How does a small protein get a grip on a site that is part exposed β-strand and part helices and loops? That is the problem posed by this target, a MaoC family dehydratase from a Candidatus Helarchaeota archaeon. Its strand offers backbone hydrogen bonds, while the neighbouring surface mixes greasy side chains with polar groups that need new partners once water is displaced. Every structure and binding outcome below comes from computation, not measurement.

The target sequence: MPTPVNVGIGDEIPPFSIKIDWPMYKKYNRLVHEINPLHFNEKYAQKLGYRTIVVAGVFTSSFFLRSILSWLKDPTHVTNYEIRFHDPVYLDDTITQRATVANKYEKEGKQIIEFDVWVENQDKQKVISGTATAFTEI

The starting binder, 64 residues long: MLIIKLHFDDISFEEIEQNAKQHLKIFSEVSGRKVTVEIEDTSEDDDEDLGDYVLEFVVEDPDN

Backbone model:
Amino acid sequence: MPTPVNVGIGDEIPPFSIKIDWPMYKKYNRLVHEINPLHFNEKYAQKLGYRTIVVAGVFTSSFFLRSILSWLKDPTHVTNYEIRFHDPVYLDDTITQRATVANKYEKEGKQIIEFDVWVENQDKQKVISGTATAFTEI
Amino acid sequence: MLIIKLHFDDISFEEIEQNAKQHLKIFSEVSGRKVTVEIEDTSEDDDEDLGDYVLEFVVEDPDN
């Protein structure tokens, strides 16, 4: 199992998976006072051409760094990330966040680690992709 | 300091404004830090990798 100290370019860090069920997503919608029916009304979503209720990009993006933050232990060490949304995430999808090390170098007494990051659904379709940058102390 | 960039395609300006407000609120509340957002219209750029809009958030370090 690679650690932040010994990780190499091309290594994959342990992934994170979660099924987005209605009890979980309903709590989120209530917390943020979601008003867009796309995110809670199936018939409304289907009228717009979606398969069913669409999970908000804000919610799915919260998982973008999950494996990296668990692996690093200190979330303040992430300095930059960039997300592109590709496909909708739907209620009851299982998403898996994955990351590989794209680059690693030293700067000002710190190790800088750059990641390629993506989220895929149960059908292995990339729904989110992007990059992240973090540092560790040497 | 944390810099976050979100790239969006196939989205109206009204929807992008709503996304910006939602993300700003969440990032600010979760971090307890000063957060700013900028919306960049990238739909006219030649670089098709940029998409229609980019939201850039800057999450500042704590005061102290």
């Amino acid at each position: 199992m690679p650690t932040p100290v010994n990780v190499g370019i091309g290594d994959e860090i342990p992934p994170f998976s979660i099924k987005i069920d209605w009890p979980m997503y309903k709590k989120y919608n209530r917390l943020v006072h979601e008003i867009n029916p796309l995110h809670f009304n199936e018939k409304y979503a289907q009228k717009l051409g979606y398969r069913t209720i669409v999970v908000a990009g804000v919610f799915t993006s919260s998982f973008f760094l999950r494996s990296i933050l668990s692996w690093l232990k200190d979330p303040t060490h992430v300095t930059n990330y960039e997300i592109r949304f590709h496909d909708p995430v739907y209620l009851d999808d299982t998403i898996t966040q994955r990351a590989t090390v794209a680059n690693k170098y030293e700067k000002e007494g710190k190790q800088i680690i750059e990641f390629d990051v993506w989220v895929e659904n149960q059908d292995k379709q990339k729904v989110i992709s992007g990059t992240a940058t973090a540092f560790t102390e040497i | 300091m944390l810099i976050i960039k979100l790239h969006f395609d196939d989205i109206s300006f009204e929807e992008i404004e709503q996304n910006a407000k939602q993300h700003l609120k969440i990032f600010s509340e979760v971090s307890g830090r000063k957060v700013t957002v900028e919306i960049e219209d990238t739909s006219e750029d030649d670089d098709e990798d940029l998409g229609d809009y980019v939201l850039e958030f800057v999450v500042e370090d704590p005061d102290n």

The binder's first strand pairs with target residues Thr79 to Ile83, and its first helix lies against target Val32, Glu34 and Val58. Each round edits the parent, meaning the best design so far.

Round 1 tries p.Leu6Tyr/p.Asp9Ala. Binder Leu6, on the strand, rests against target Ile83, and Asp9, in the following loop, forms a salt bridge with target Arg84. The predicted binding outcome, compared with the parent, is a loss. Tyr6 hydrogen-bonds to target Ser61 and touches Ile83 and Phe85, and binder His23 also bonds to Ser61, but Ala9 has no lasting contact. Giving up the salt bridge with nothing in its place may be the cost, or tyrosine may fit less comfortably than its contacts suggest.

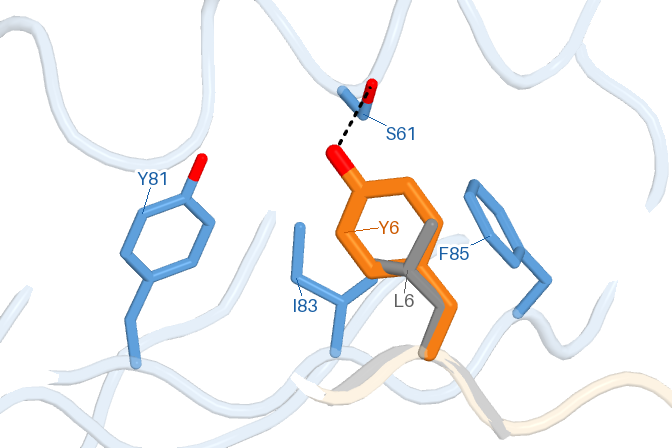
The p.Leu6Tyr edit, with the old side chain in gray, the new one in orange, and target Ser61, Tyr81, Ile83 and Phe85 in blue. Each close-up shows one of several predicted models, with close polar atoms joined by dashes; the text counts only contacts that most of the models share.

Round 2 tries p.Leu2His/p.Ile3Leu at the start of the strand. Leu2 nestles against target Val78, Thr79, Asn80 and Tyr81, while Ile3 pairs backbone to backbone with Thr79 and Tyr81. The modelled effect on binding: probable impairment. Leu3 keeps the pairing, but His2 only grazes target Thr79. A polar ring is plausibly a poor substitute for leucine here, though losing the strand-favoring isoleucine could also matter.

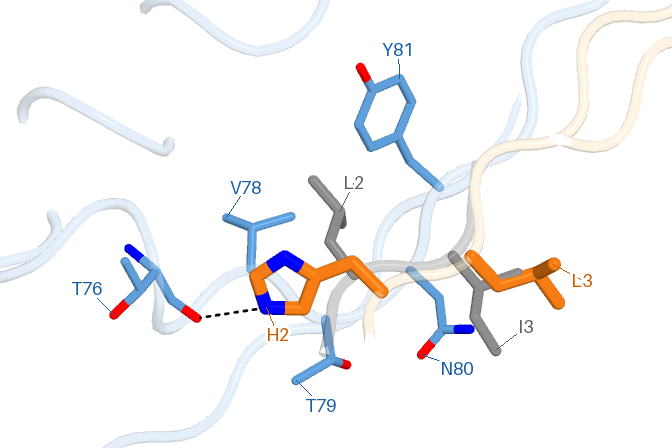
The p.Leu2His/p.Ile3Leu edits beside target Thr76, Val78, Thr79, Asn80 and Tyr81.

Round 3 is p.Met1Gln/p.His7Gln. The terminal Met1 just brushes target Thr79. His7, on the strand, hydrogen-bonds to target Glu82, pairs with the Ile83 backbone, and lies against both residues and Arg84. Predicted affinity turns out lower. Gln1 behaves like methionine, and Gln7 makes backbone bonds to target Ile83 and Phe85 and still touches Arg84. However, it lets go of Glu82, and binder Leu2 slips off target Val78 and Asn80; either could explain the decline.

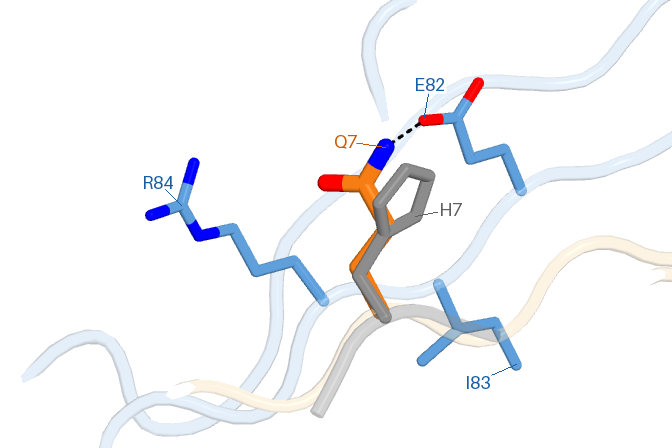
The p.His7Gln edit with target Glu82, Ile83 and Arg84.

Round 4 is p.His7Asp/p.Phe8Ile, replacing that same histidine and the strand phenylalanine that leans on target Phe85. Against the parent, the computed outcome is a large loss. The binder can no longer be placed reliably, so there are no new contacts to read. Aspartate may be repelled by target Glu82, and isoleucine cannot reproduce contact between aromatic rings, but the two effects cannot be separated.

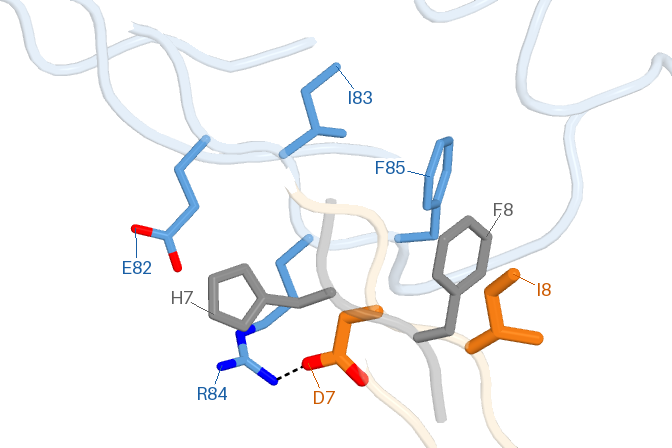
The p.His7Asp/p.Phe8Ile edits with target Glu82, Ile83, Arg84 and Phe85.

Round 5 combines p.Lys5Asp/p.His7Ile/p.Phe27Ile. On the strand, Lys5 pairs with the backbone of target Tyr81 and Ile83 and, like His7, lies against target Glu82. Phe27, in the helix, skims target Tyr81. The forecast for binding: probable impairment, and a severe one. Again no trustworthy bound arrangement emerges. One reasonable reading is that target Glu82 loses a hydrogen-bond partner while acquiring a negative neighbour, although shrinking Phe27 might also disturb the binder's core.

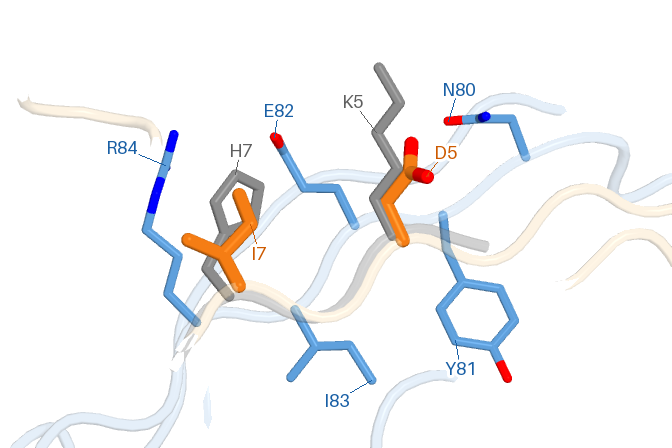
The p.Lys5Asp/p.His7Ile edits with target Asn80, Tyr81, Glu82, Ile83 and Arg84.

Round 6 tries p.Lys5Asn/p.Asp49Gln. Lys5 sits by target Glu82, and loop residue Asp49 has a backbone-mediated hydrogen bond with target Arg84. Modelled affinity comes out lower. Asn5 preserves the pairing and the Glu82 contact, but Gln49 has no stable hold on the target, and binder Leu2 loses target Asn80. The missing loop bond or the removal of a positive charge beside Glu82 could be responsible.

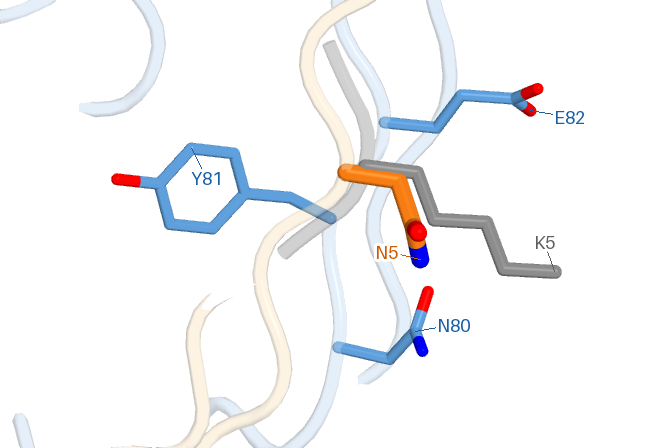
The p.Lys5Asn edit with target Asn80, Tyr81 and Glu82.

Round 7, still working from the starting design, makes p.Phe13Arg/p.Asn19Gln in the helix. Phe13 has no persistent target contact, and Asn19 barely reaches target Val58. The predicted outcome relative to the parent is a gain, so both edits carry forward. Arg13 likewise stays clear of the target and Gln19 still only grazes Val58, so the contacts do not explain the result.

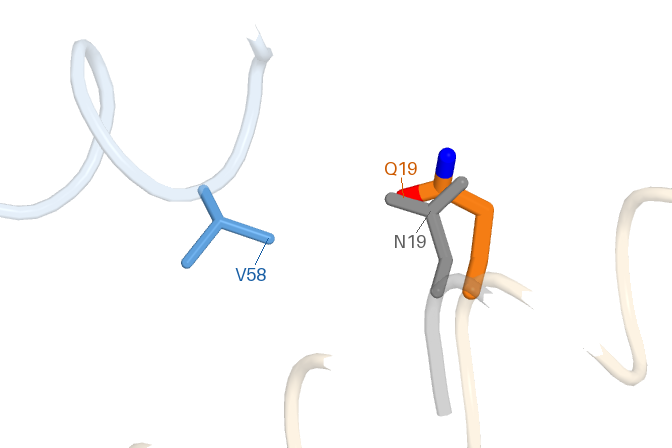
The p.Asn19Gln edit near target Val58.

Round 8 is p.Met1Ile/p.Asp9Leu, changing the residue that brushes target Thr79 and the one that bridges to target Arg84. The expected effect on binding: probable impairment. Ile1 remains marginal, Leu9 finds no steady partner, and binder His7 loses its packing against target Ile83. As in round 1, position 9 surrenders a contact without gaining another, which may be the common cause.

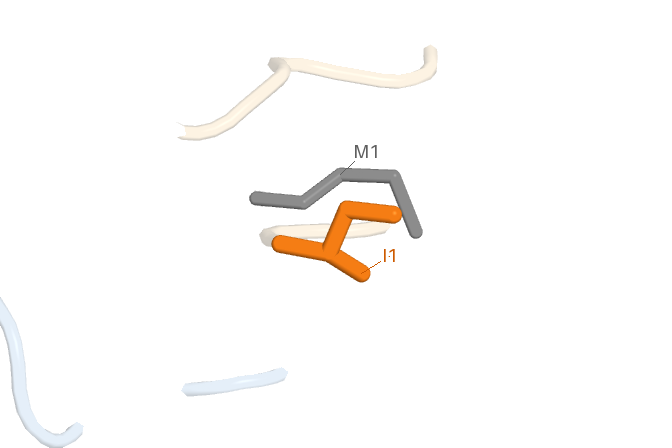
The p.Met1Ile edit, with no target residue near enough to draw.

Round 9 tries p.Ser12Pro/p.Gln18Asn/p.Val30Ala. Ser12 is in a loop, the other two are in the helix, and none consistently touches the target. Computed affinity is essentially unchanged, and the parent stays. The replacements make no steady contact either. Elsewhere, binder Gln22 bonds to target Glu34 and touches Val58, and binder His23 bonds to target Ser61, with no evident net benefit.

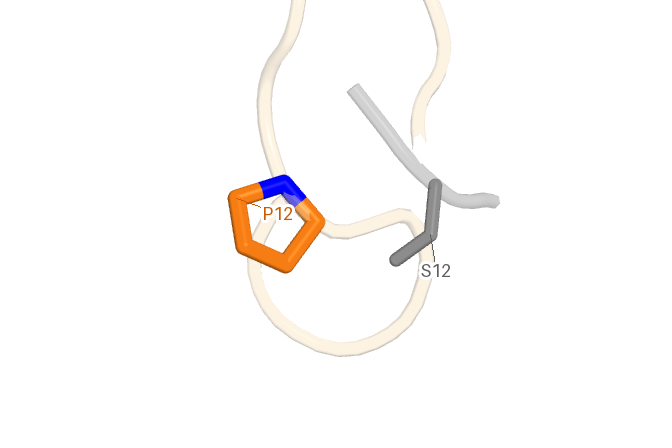
The p.Ser12Pro edit, with no target residue within drawing range.

Round 10 makes p.His23Met/p.Lys25Gln in the helix. His23 rests on target Val58, and Lys25 skims target Val32 and His33. Set against the parent, the predicted outcome is a wash, and the edits are not kept. Met23 maintains the Val58 contact, and Gln25 bonds to the backbone of target Leu31. Binder Glu15 gains hydrogen bonds to target Asn36 and His39 but also approaches Glu34, where like charges may offset some of the benefit.

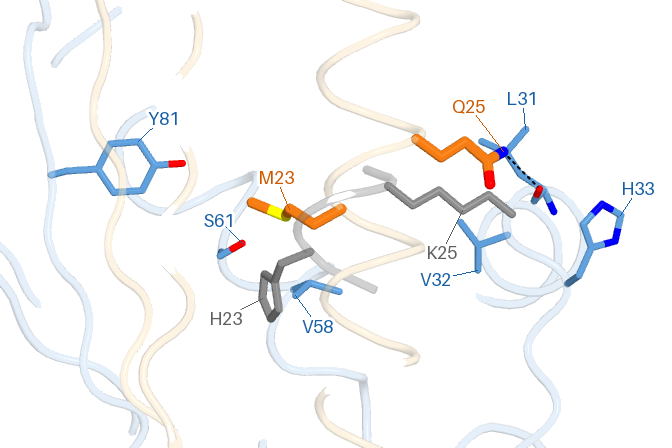
The p.His23Met/p.Lys25Gln edits with target Leu31, Val32, His33, Val58, Ser61 and Tyr81.

Round 11 is p.Met1Gln/p.Ile3Ala. Met1 hardly touches target Thr79, and Ile3 engages Thr79 and Tyr81 through its backbone. The modelled verdict on binding: a probable wash, leaving the parent in place. Gln1 and Ala3 reproduce those contacts. This tolerance makes sense if position 3 contributes mainly backbone groups, which alanine supplies too.

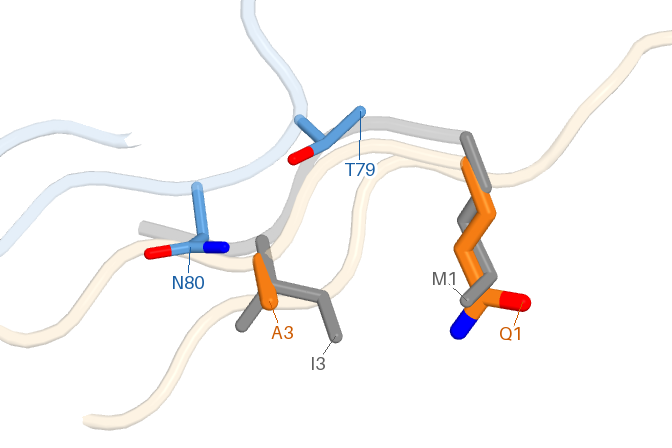
The p.Met1Gln/p.Ile3Ala edits beside target Thr79 and Asn80.

Round 12 combines p.Ile4Val/p.His23Met/p.Lys25Gln. Ile4, on the strand, sits against target Tyr81; His23 meets target Val58, and Lys25 grazes target Val32 and His33. Predicted affinity turns out higher, and all three edits enter the parent. Val4 still touches Tyr81, while Met23, Gln25 and Glu15 make the contacts seen in round 10. Only p.Ile4Val distinguishes the two rounds, so it tips the balance, at least alongside the helix edits. The contacts do not show why; perhaps valine, still β-branched but one carbon smaller, lets the strand settle better.

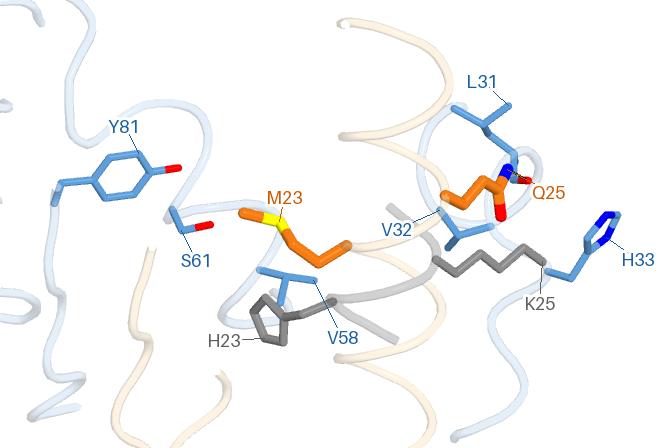
The p.His23Met/p.Lys25Gln edits in this variant, near target Leu31, Val32, His33, Val58, Ser61 and Tyr81.

Round 13 tries p.Met1Leu/p.Phe8Gln. Met1 lies at the fringe by target Thr79, and Phe8 presses against target Phe85. The computed outcome, compared with the parent, is a large loss. No dependable bound structure is left to inspect. Since position 1 tolerates a change in round 11, and both replacements of Phe8 accompany a collapse, the lost aromatic contact is the likelier cause, though it is not tested alone.

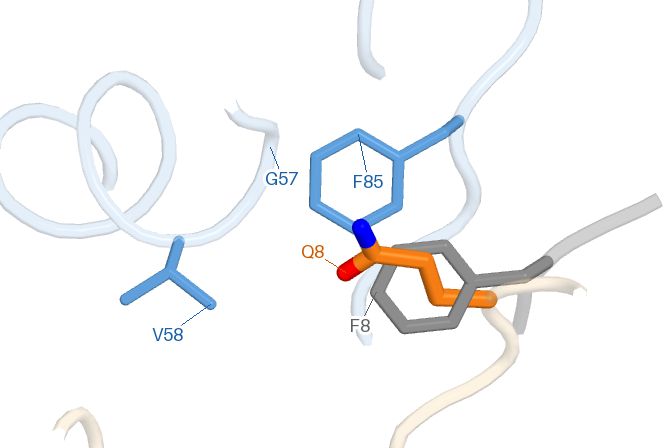
The p.Phe8Gln edit with target Gly57, Val58 and Phe85.

Round 14 makes p.Gln18Asn/p.Gln19Tyr in the helix. In the current parent, Gln18 touches target Ile35, while Gln19 bonds to the backbone of target Gly57 and Val58 and rests on Val58. The expected effect on binding: a probable wash, so the parent stands. Asn18 bonds to target Glu34, and Tyr19 bonds to target His39 while covering Ala56 and Val58. This looks like an even trade of interactions.

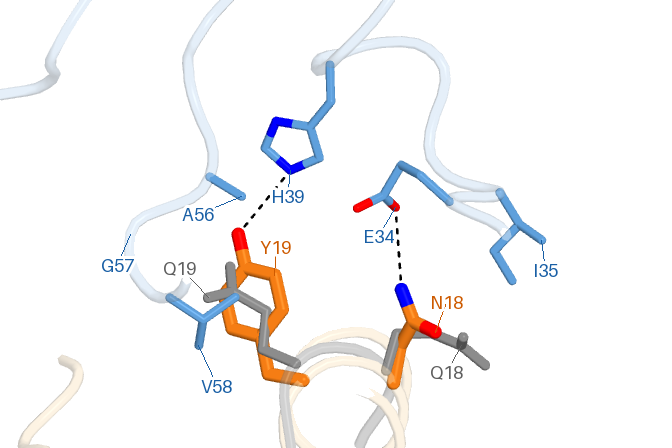
The p.Gln18Asn/p.Gln19Tyr edits with target Glu34, Ile35, His39, Ala56, Gly57 and Val58.

Round 15 is p.Asp9Pro/p.Gln18Asn. Asp9 holds the loop's salt bridge to target Arg84, and Gln18 leans on target Ile35. Modelled affinity comes out higher, and both edits are kept. Pro9 settles against target Phe85, Asn18 bonds to target Glu34 while retaining Ile35, and binder Glu15 adds packing against target Asn36. Unlike alanine or leucine, proline replaces the salt bridge with another contact, and it may stiffen the loop. Asn18 also appears in two washes, which points toward proline without isolating it.

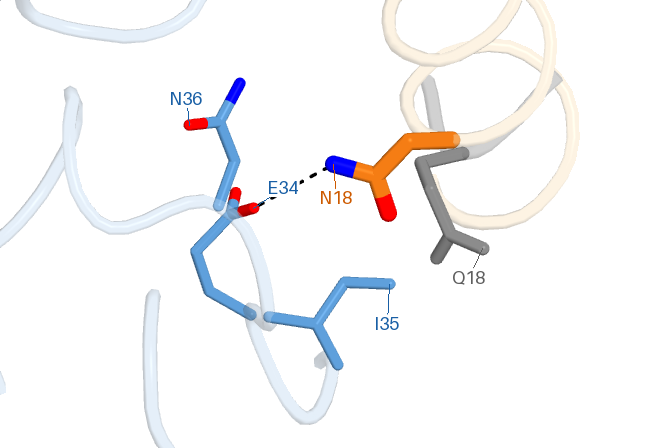
The p.Gln18Asn edit with target Glu34, Ile35 and Asn36.

Round 16 tries p.Lys21Arg/p.Thr42Val/p.Gly51Asp. Lys21 is in the helix, the others are in loops, and none has a regular target contact. With the parent as reference, the predicted outcome is a wash, and the edits are dropped. Arg21 bonds to the backbone of target Val32 and His33, while Val42 and Asp51 remain uninvolved. Ordering a long, well-hydrated side chain may cost about as much as those bonds return.

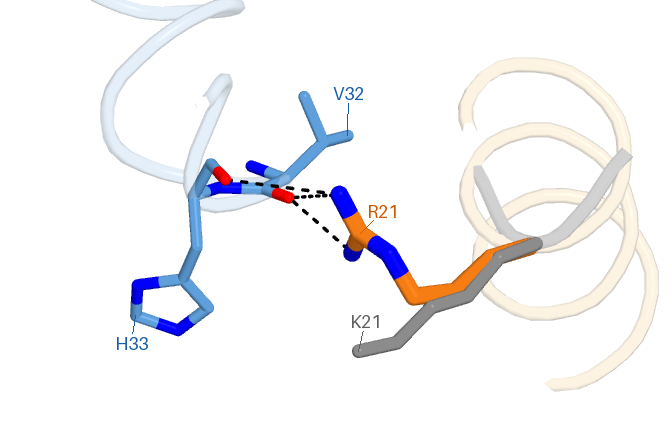
The p.Lys21Arg edit with target Val32 and His33.

The best design overall comes from round 15 and carries p.Ile4Val/p.Asp9Pro/p.Phe13Arg/p.Gln18Asn/p.Asn19Gln/p.His23Met/p.Lys25Gln. It is predicted to bind far better than the starting design, with a confidently modelled interface.

Its sequence: MLIVKLHFPDISREEIENQAKQMLQIFSEVSGRKVTVEIEDTSEDDDEDLGDYVLEFVVEDPDN

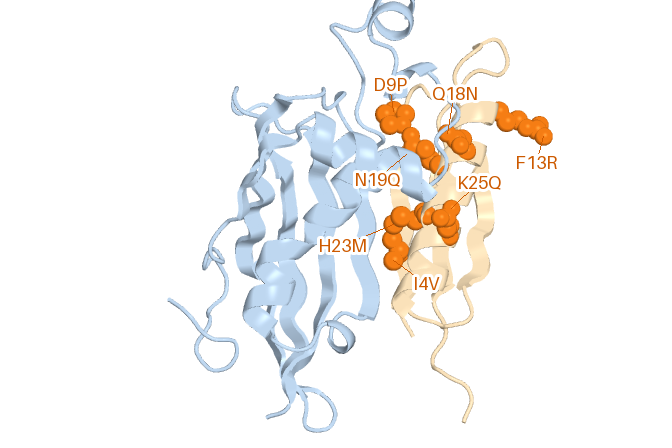
The final complex, with the target in pale blue, the binder in pale orange, and side chains that differ from the start as orange spheres.

For this target, the predictions favor a binder strand, positions 2 to 8, paired along target Thr79 to Phe85. They prefer leucine at 2, a compact valine at 4 against target Tyr81, and leucine at 6 against target Ile83. Binder Lys5 and His7 suit the acidic target Glu82, while an aromatic Phe8 followed by Pro9 suits target Phe85. Binder positions 1 and 3 look more forgiving.

On the binder helix, the favored pattern is nonpolar Met23 against target Val58 and Ile26 against target Tyr28 and Val32, with polar side chains around them. Asn18 and Gln22 bond to target Glu34, Gln19 and Gln25 to the target backbone, and Glu15 to target Asn36 and His39.

Because the edits come in groups, the warnings are inferences: avoid acidic residues facing target Glu82, polar replacements for binder Leu2, replacing binder His7 or Phe8, and removing a loop contact to target Arg84 without compensation. Extra hydrogen bonds alone do not reliably improve predicted binding.